A binder for this site on the DUF6919 domain-containing protein from Streptomyces has two kinds of chemistry to satisfy. The edge of a strand offers backbone groups that need hydrogen-bond partners, while the neighbouring surface mixes nonpolar side chains with small hydroxyl groups. The starting design, a 70-residue minibinder, meets them with two strands and two helices. All structures and binding effects described here are computed, and none has been measured.

Target sequence: MYRCSPRPGYVTTCSQPGFAGTGADGLWWEQRAAVELVVTDHTLLPRLLGAARAAGMLVRVNDHRRGGVQDEPVVVTTRDGEPVTAFGGRIGRADMAIQWAGLDRGLYDQVAHGTYVSIAAPEYGPAG

Starting binder: MVYEKDGKVFFVFTSEEVEELFKIFGGNPEDSIYFLIYKTADIAERAKEGKEDPEEIWKETFSSLKKKFR

Computed backbone of the complex, before any changes:
């Protein structure tokens, strides 16, 4: 039966503001403004990528409908110059099941076959 | 729609919502990307602190954005 169920187009998984400063641990932390998402409506993908690239952002794309890692991750958070977080890596099937545990099965199927996109500012800090 | 799991907040944007965002920011792609980044990060932080309902914040944000566009 069709109700007007929303069709997912994007599912954001993680995002962070740009930041540069001394953390609670006394160490120097830097973050790129960044978001990681799954594109589940692939007709939206060219416009997303076009917008991100026109904005001068670092873009990483991994299409789970194809095998293997397509782009290498980008480091988005450092602590005293050491990498802490990277966006844009491939997530294996087992890790995907863990990440999406508890989702409705219909939505899980869509994210499991979606295209993972990471978009990050070209520089660290609050200006993005 | 918003899901929370293990301190993470996942935002599900419908295809229609994405199309409306593209329309609103059609002349400024940088603003569309930064809106996506900062708004989801802000709402996720507020939801993580247990203060606010992220679905209600998102609904109000989107409604307000549409009014500004006009």
């Amino acid at each position: 039966m069709y109700r007007c169920s929303p069709r997912p187009g994007y599912v954001t998984t993680c995002s962070q503001p740009g930041f540069a400063g001394t953390g609670a641990d006394g160490l120097w932390w830097e973050q790129r403004a960044a978001v990681e998402l799954v594109v589940t409506d692939h007709t939206l993908l060219p416009r997303l990528l076009g917008a991100a690239r026109a904005a001068g952002m670092l873009v990483r794309v991994n299409d789970h409908r194809r095998g293997g890692v397509q782009d290498e991750p980008v480091v988005v958070t450092t602590r005293d110059g050491e990498p802490v977080t990277a966006f844009g890596g491939r997530i294996g099937r087992a890790d995907m099941a863990i990440q999406w545990a508890g989702l409705d099965r219909g939505l899980y199927d869509q994210v499991a076959h979606g295209t993972y996109v990471s978009i990050a500012a070209p520089e660290y800090g609050p200006a993005g | 729609m918003v899901y929370e799991k293990d301190g993470k907040v996942f935002f599900v944007f419908t295809s229609e919502e994405v199309e409306e965002l593209f329309k609103i920011f059609g002349g400024n792609p940088e603003d569309s990307i930064y809106f996506l980044i900062y708004k989801t990060a802000d709402i996720a932080e507020r939801a993580k602190e247990g203060k606010e309902d992220p679905e209600e914040i998102w609904k109000e944000t989107f409604s307000s954005l549409k009014k500004k566009f006009r």

Each variant is made from the template, the best design so far, and compared with it.

The first variant combines S15A and L36E. Binder S15 hydrogen-bonds to target D41 and the R7 backbone, while L36 grazes target T12 and V35. Predicted affinity decreases sharply, and no reliable bound arrangement emerges. Losing the hydroxyl or placing a carboxylate near nonpolar surface could each be responsible.

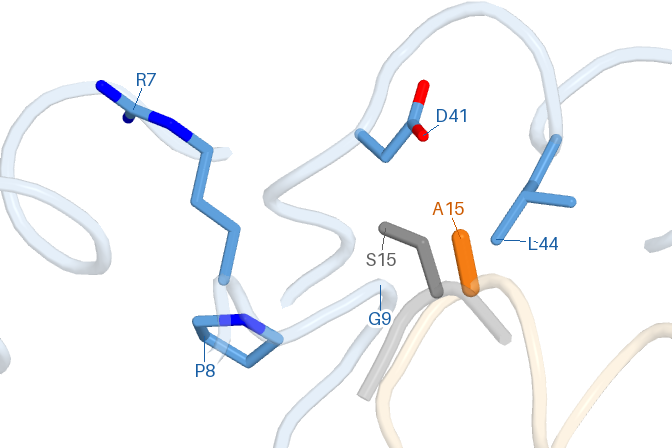
S15A beside target R7, D41 and L44, with the old side chain in gray, the new one in orange and target residues in blue. Each close-up shows one of several predicted models, with close polar atoms joined by dashes; a bond that most other predictions lack is treated as absent in the text.

V12I and E30K alter a valine lying against target V11 and L107 and a glutamate touching target A55. The variant is level by the score and is not kept. Both new residues retain those partners, suggesting room for an extra methyl group and little preference for charge beside A55.

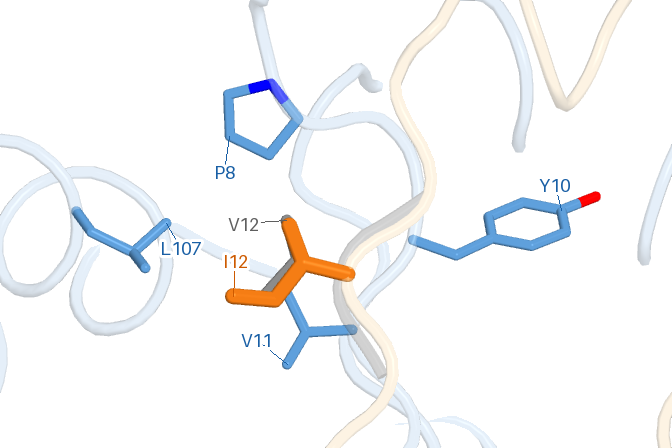
V12I among target P8, Y10, V11 and L107.

F13T and F22L remove two aromatic rings. Binder F13 pairs its backbone with target G9 and Y10 and rests against Y10 and T12, while F22 leans on target R47. The variant comes out far behind in the prediction. Its placement is too uncertain to read contacts from, though lost packing at either position is a plausible cause.

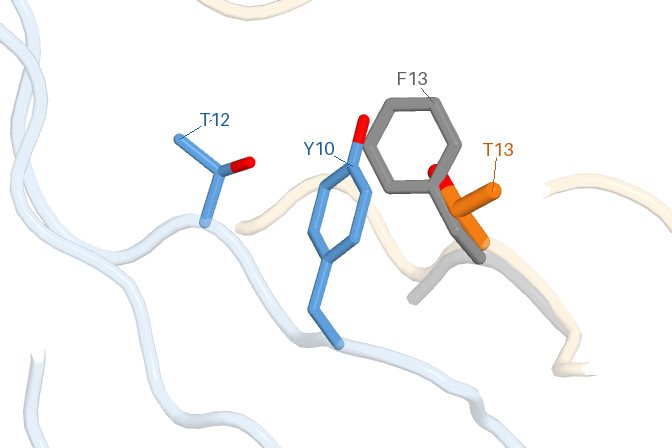
F13T beside target Y10 and T12.

Y34Q replaces a second-helix tyrosine that touches target M57 and G128 and bonds to the G128 backbone. Predicted affinity is essentially unchanged. Glutamine keeps the hydrogen bond but gives up the packing, and new contacts from binder Y38 to G128 may compensate.

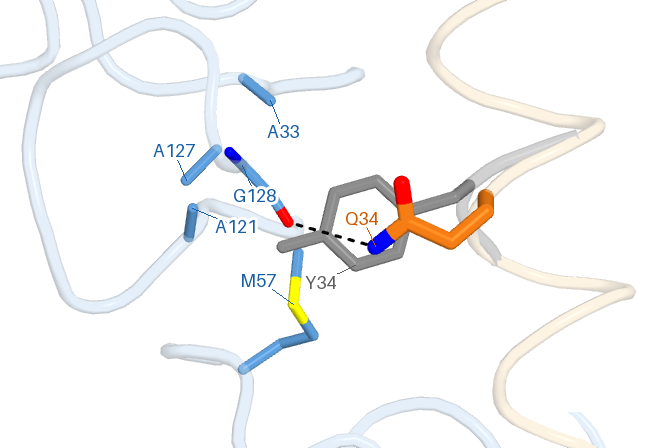
Y34Q near target A33, M57 and G128.

D31R reverses the charge of a residue with no lasting target contact. The score barely moves. Arginine finds no steady partner either, as expected for a position outside the interface.

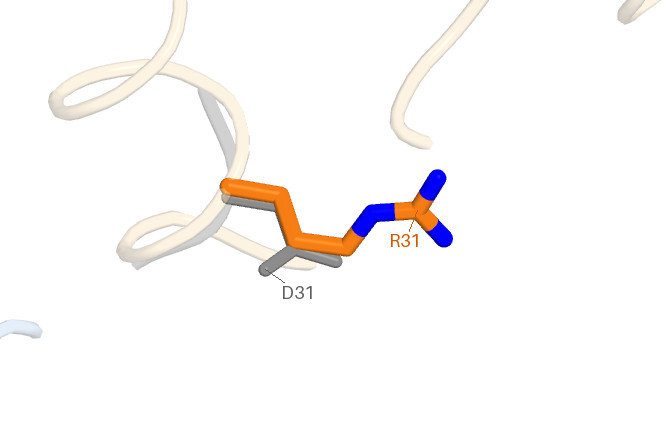
D31R, with no target residue near enough to draw.

I37V and A41S both fall in the second helix, where I37 covers target A33, A34 and V35, and A41 meets target S15 and Q16. The modelled interface deteriorates. Valine trades target V35 for I119, and serine bonds to the Q16 backbone while losing target S15. The helix may sit less snugly, but the two effects cannot be separated.

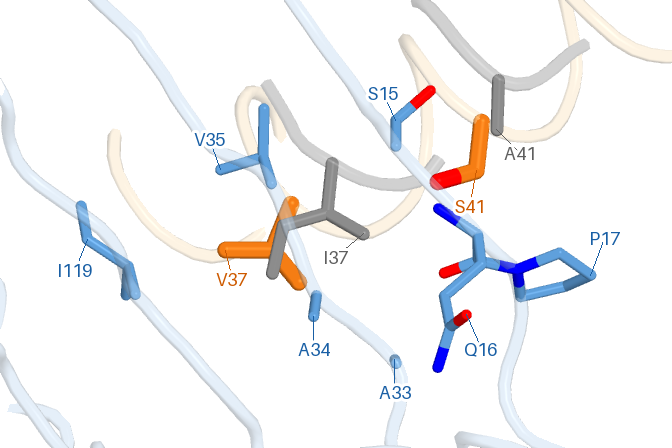
I37V and A41S against target S15, Q16, A33, V35 and I119.

F11V comes with T40H. Binder F11 pairs through its backbone with target T12, and T40 hydrogen-bonds to target S15. Predicted affinity increases, and this variant becomes the template. Valine preserves the strand pairing, while histidine bonds to target T12 and lies along T12, T13, C14 and S15. The imidazole ring probably suits this polar stretch by offering both a flat face and a hydrogen bond, although valine's preference for strands may also contribute.

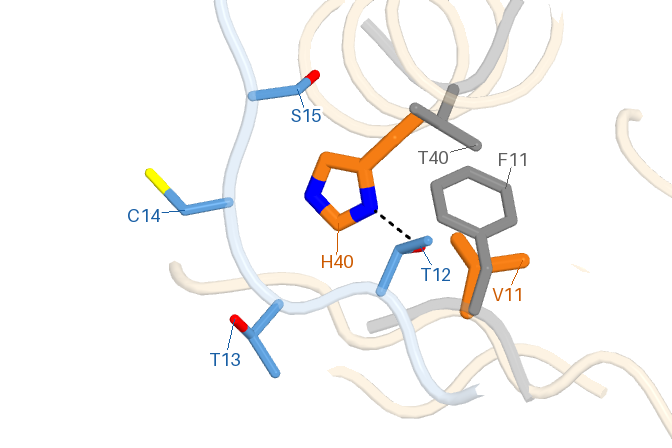
T40H and F11V along target T12, T13, C14 and S15.

K8Q and D53E change a lysine that only brushes target T13 and Q99 and a loop aspartate with no stable partner. The prediction is a tie. Glutamine adds a hydrogen bond to the T13 backbone, which may merely replace one made with water.

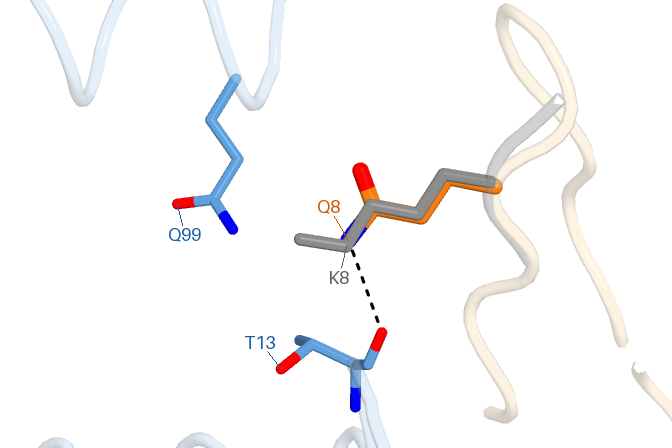
K8Q near target T13 and Q99.

K5L and F13N replace a lysine bonded to the backbone of target I98 and A101 and the ring lying on target Y10 and T12. This variant is far inferior by the score. Leucine touches target L103 but cannot make the lysine's bonds, and asparagine keeps the strand pairing without the packing. Binder H40 also loses its bond to T12, so several losses probably add up.

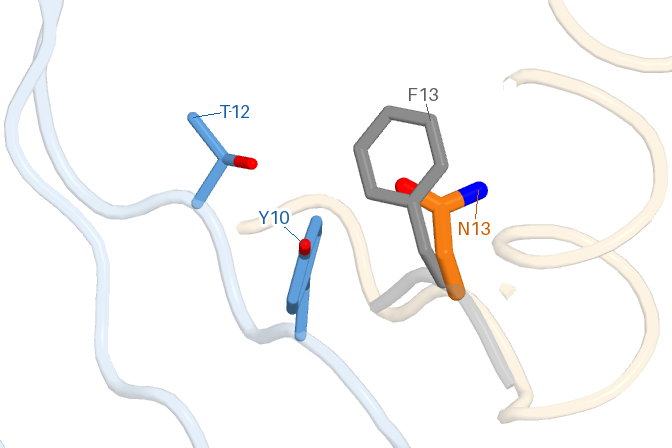
F13N beside target Y10 and T12.

F13V changes that same ring on target Y10 and T12, this time alone. Predicted affinity decreases. Valine retains the backbone bonds and the Y10 contact but no longer reaches T12, and binder F22 loses Y10. A strand-forming side chain is apparently not enough here, and the ring's reach seems to matter.

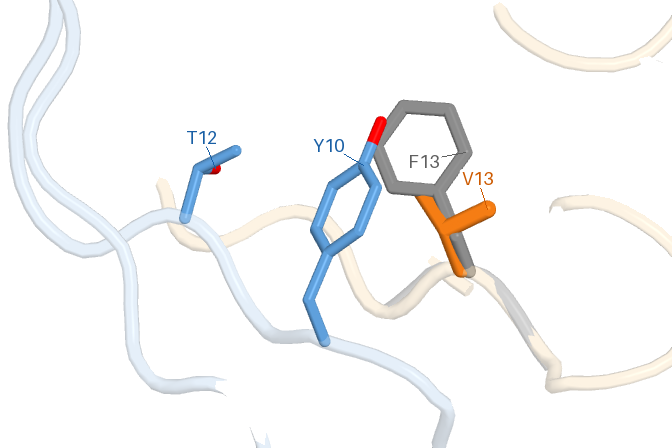
F13V beside target Y10 and T12.

F10H alters a strand residue nestled against target T13, Q99 and W100. The modelled interface deteriorates severely. Histidine gains a bond to the target T12 backbone but loses Q99, and binder K5 loses its bond to target I98. The cost of stripping water from a polar ring beside W100 probably outweighs the new bond.

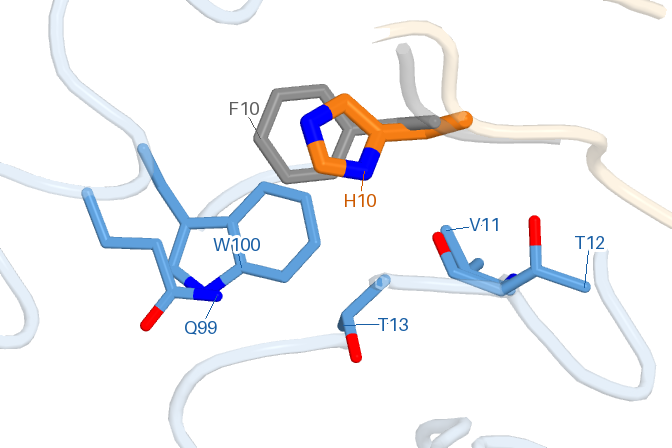
F10H among target T12, T13, Q99 and W100.

Y34R and A41M replace a tyrosine now touching target A33, M57 and A127 and an alanine whose backbone bonds to target S15. The variant comes out even with the template. Arginine keeps only M57, while methionine spreads over target S15, Q16 and P17, so a loss and a gain may cancel.

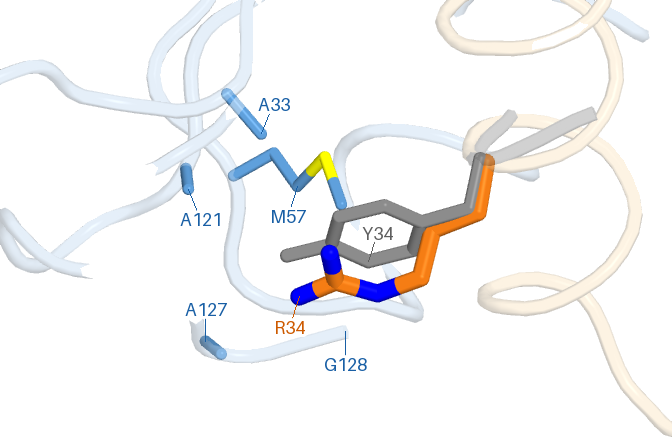
Y34R near target A33, M57 and A127.

L36I moves the branch point of a side chain that touches target Y10. The variant is superior by the score and becomes the template, carrying F11V and T40H with it. Isoleucine still meets Y10, while binder I33 gains target L48 and binder F13 loses its packing against Y10. The benefit may come from a small resettling of neighbours, since the partner at position 36 is the same.

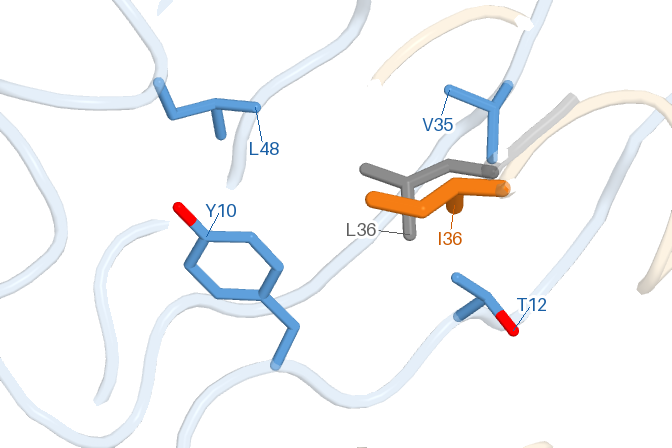
L36I among target Y10, T12, V35 and L48.

A41K puts a long, charged side chain where alanine touches target Q16. It comes out behind in the prediction. Lysine meets target P17 and bonds through its backbone to target S15, but binder I33 loses target L48. Because methionine is tolerated here alongside Y34R, charge is a likelier cause than length.

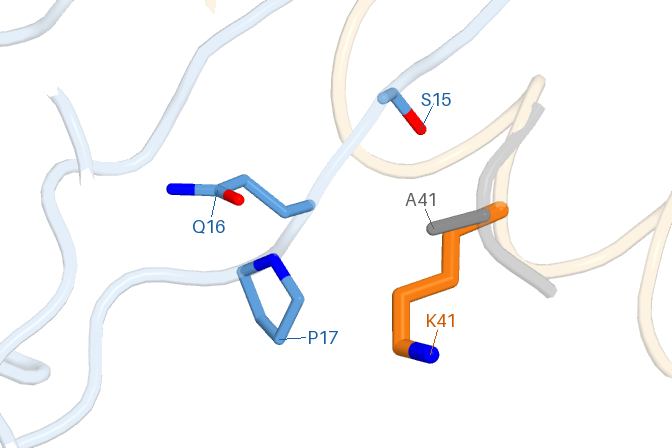
A41K beside target S15, Q16 and P17.

F10L and E30K change the ring against target T13, Q99 and W100 and the glutamate on target A55. Predicted affinity holds steady, and the template stays. Leucine contacts target V11 and W100, and lysine keeps A55. Set beside F10H, this suggests that position 10 depends more on nonpolar character than on a ring.

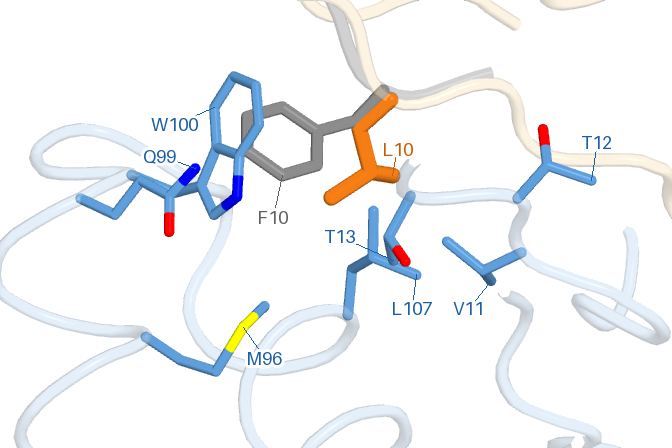
F10L among target V11, T13, Q99 and W100.

F13V is paired with D31Q. In this template the F13 ring rests on target T12, and D31 has no steady partner. The decrease in predicted affinity is large. Valine touches target Y10 instead of T12, binder F22 loses Y10, and binder S15 loses a bond to target R7. Glutamine makes no lasting contact, so the missing ring is the likelier cause, though the contacts do not clearly explain the steeper drop.

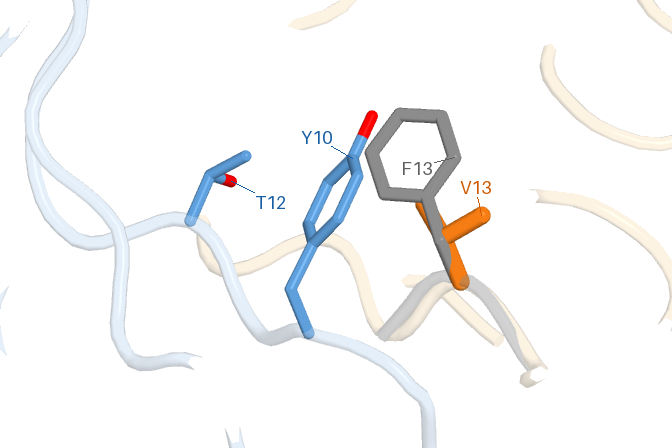
F13V next to target Y10 and T12.

F10L and F13V together remove the ring on target T13, Q99 and W100 and the ring on target T12. The result is inferior by the score. Leucine meets target V11 and W100, and valine again touches Y10 without reaching T12. The earlier variants point to F13V as the probable liability.

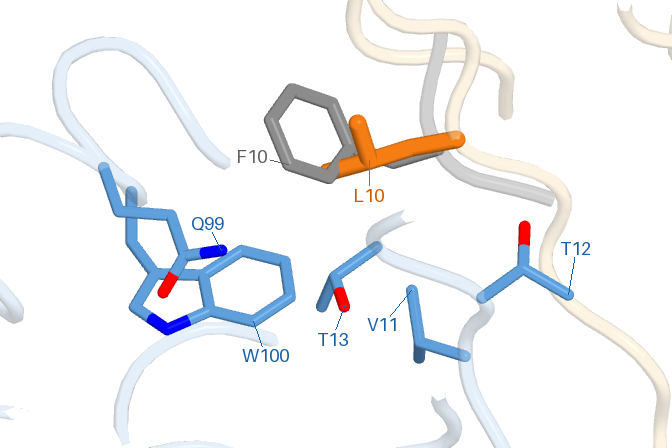
F10L near target V11, T13, Q99 and W100.

F10L and F22L replace the same ring beside target W100 and the one spanning target Y10 and R47. The variant comes out behind in the prediction. Binder L10 touches target T13, W100 and L103, while L22 keeps only R47. Since F10L is tolerated alongside E30K, the lost reach to Y10 is the likelier cause, although F22L is never tested alone.

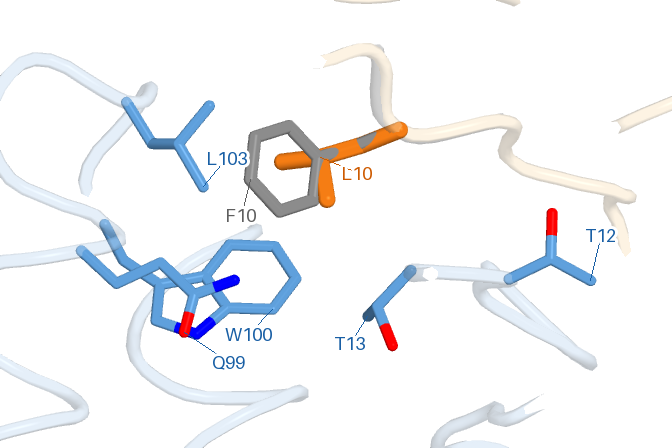
F10L near target T13, Q99, W100 and L103.

The best design overall carries F11V, L36I and T40H. It is far superior to the start by the score, and its interface is modelled with confidence.

Final binder: MVYEKDGKVFVVFTSEEVEELFKIFGGNPEDSIYFIIYKHADIAERAKEGKEDPEEIWKETFSSLKKKFR

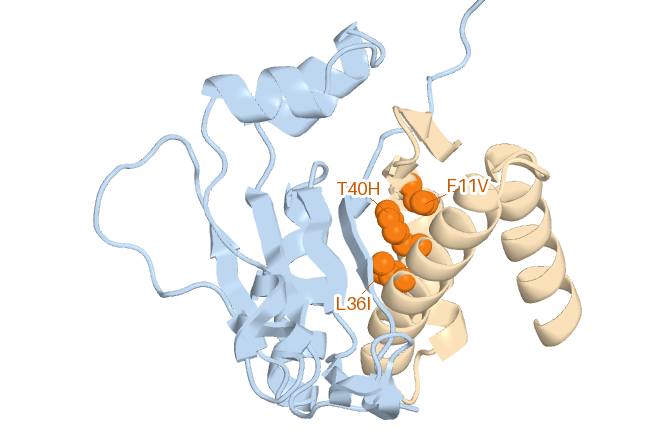
The final complex, with the target in pale blue, the binder in pale orange and the side chains that differ from the start as orange spheres.

The predictions favor a binder that pairs its backbone at positions 11 and 13 with target G9, Y10 and T12, and supports that pairing with nonpolar side chains. Position 13 is best left as phenylalanine reaching target T12, and position 10 accepts phenylalanine or leucine against target W100. In the second helix they favor isoleucine at 36 and histidine at 40 along the target's polar strand, the latter tested only with valine at 11. Binder I33 and I37 cover the adjoining nonpolar surface. Evidence from paired changes also supports keeping binder K5 and S15 for their hydrogen bonds and F22 against target Y10 and R47.

Binder positions 8, 30, 31, 34 and 53 appear more forgiving. The predictions argue against a smaller residue at 13, histidine at 10, lysine at 41 and, less certainly, glutamate at 36. On this surface, an added hydrogen bond is not expected to help if it comes at the cost of nonpolar packing.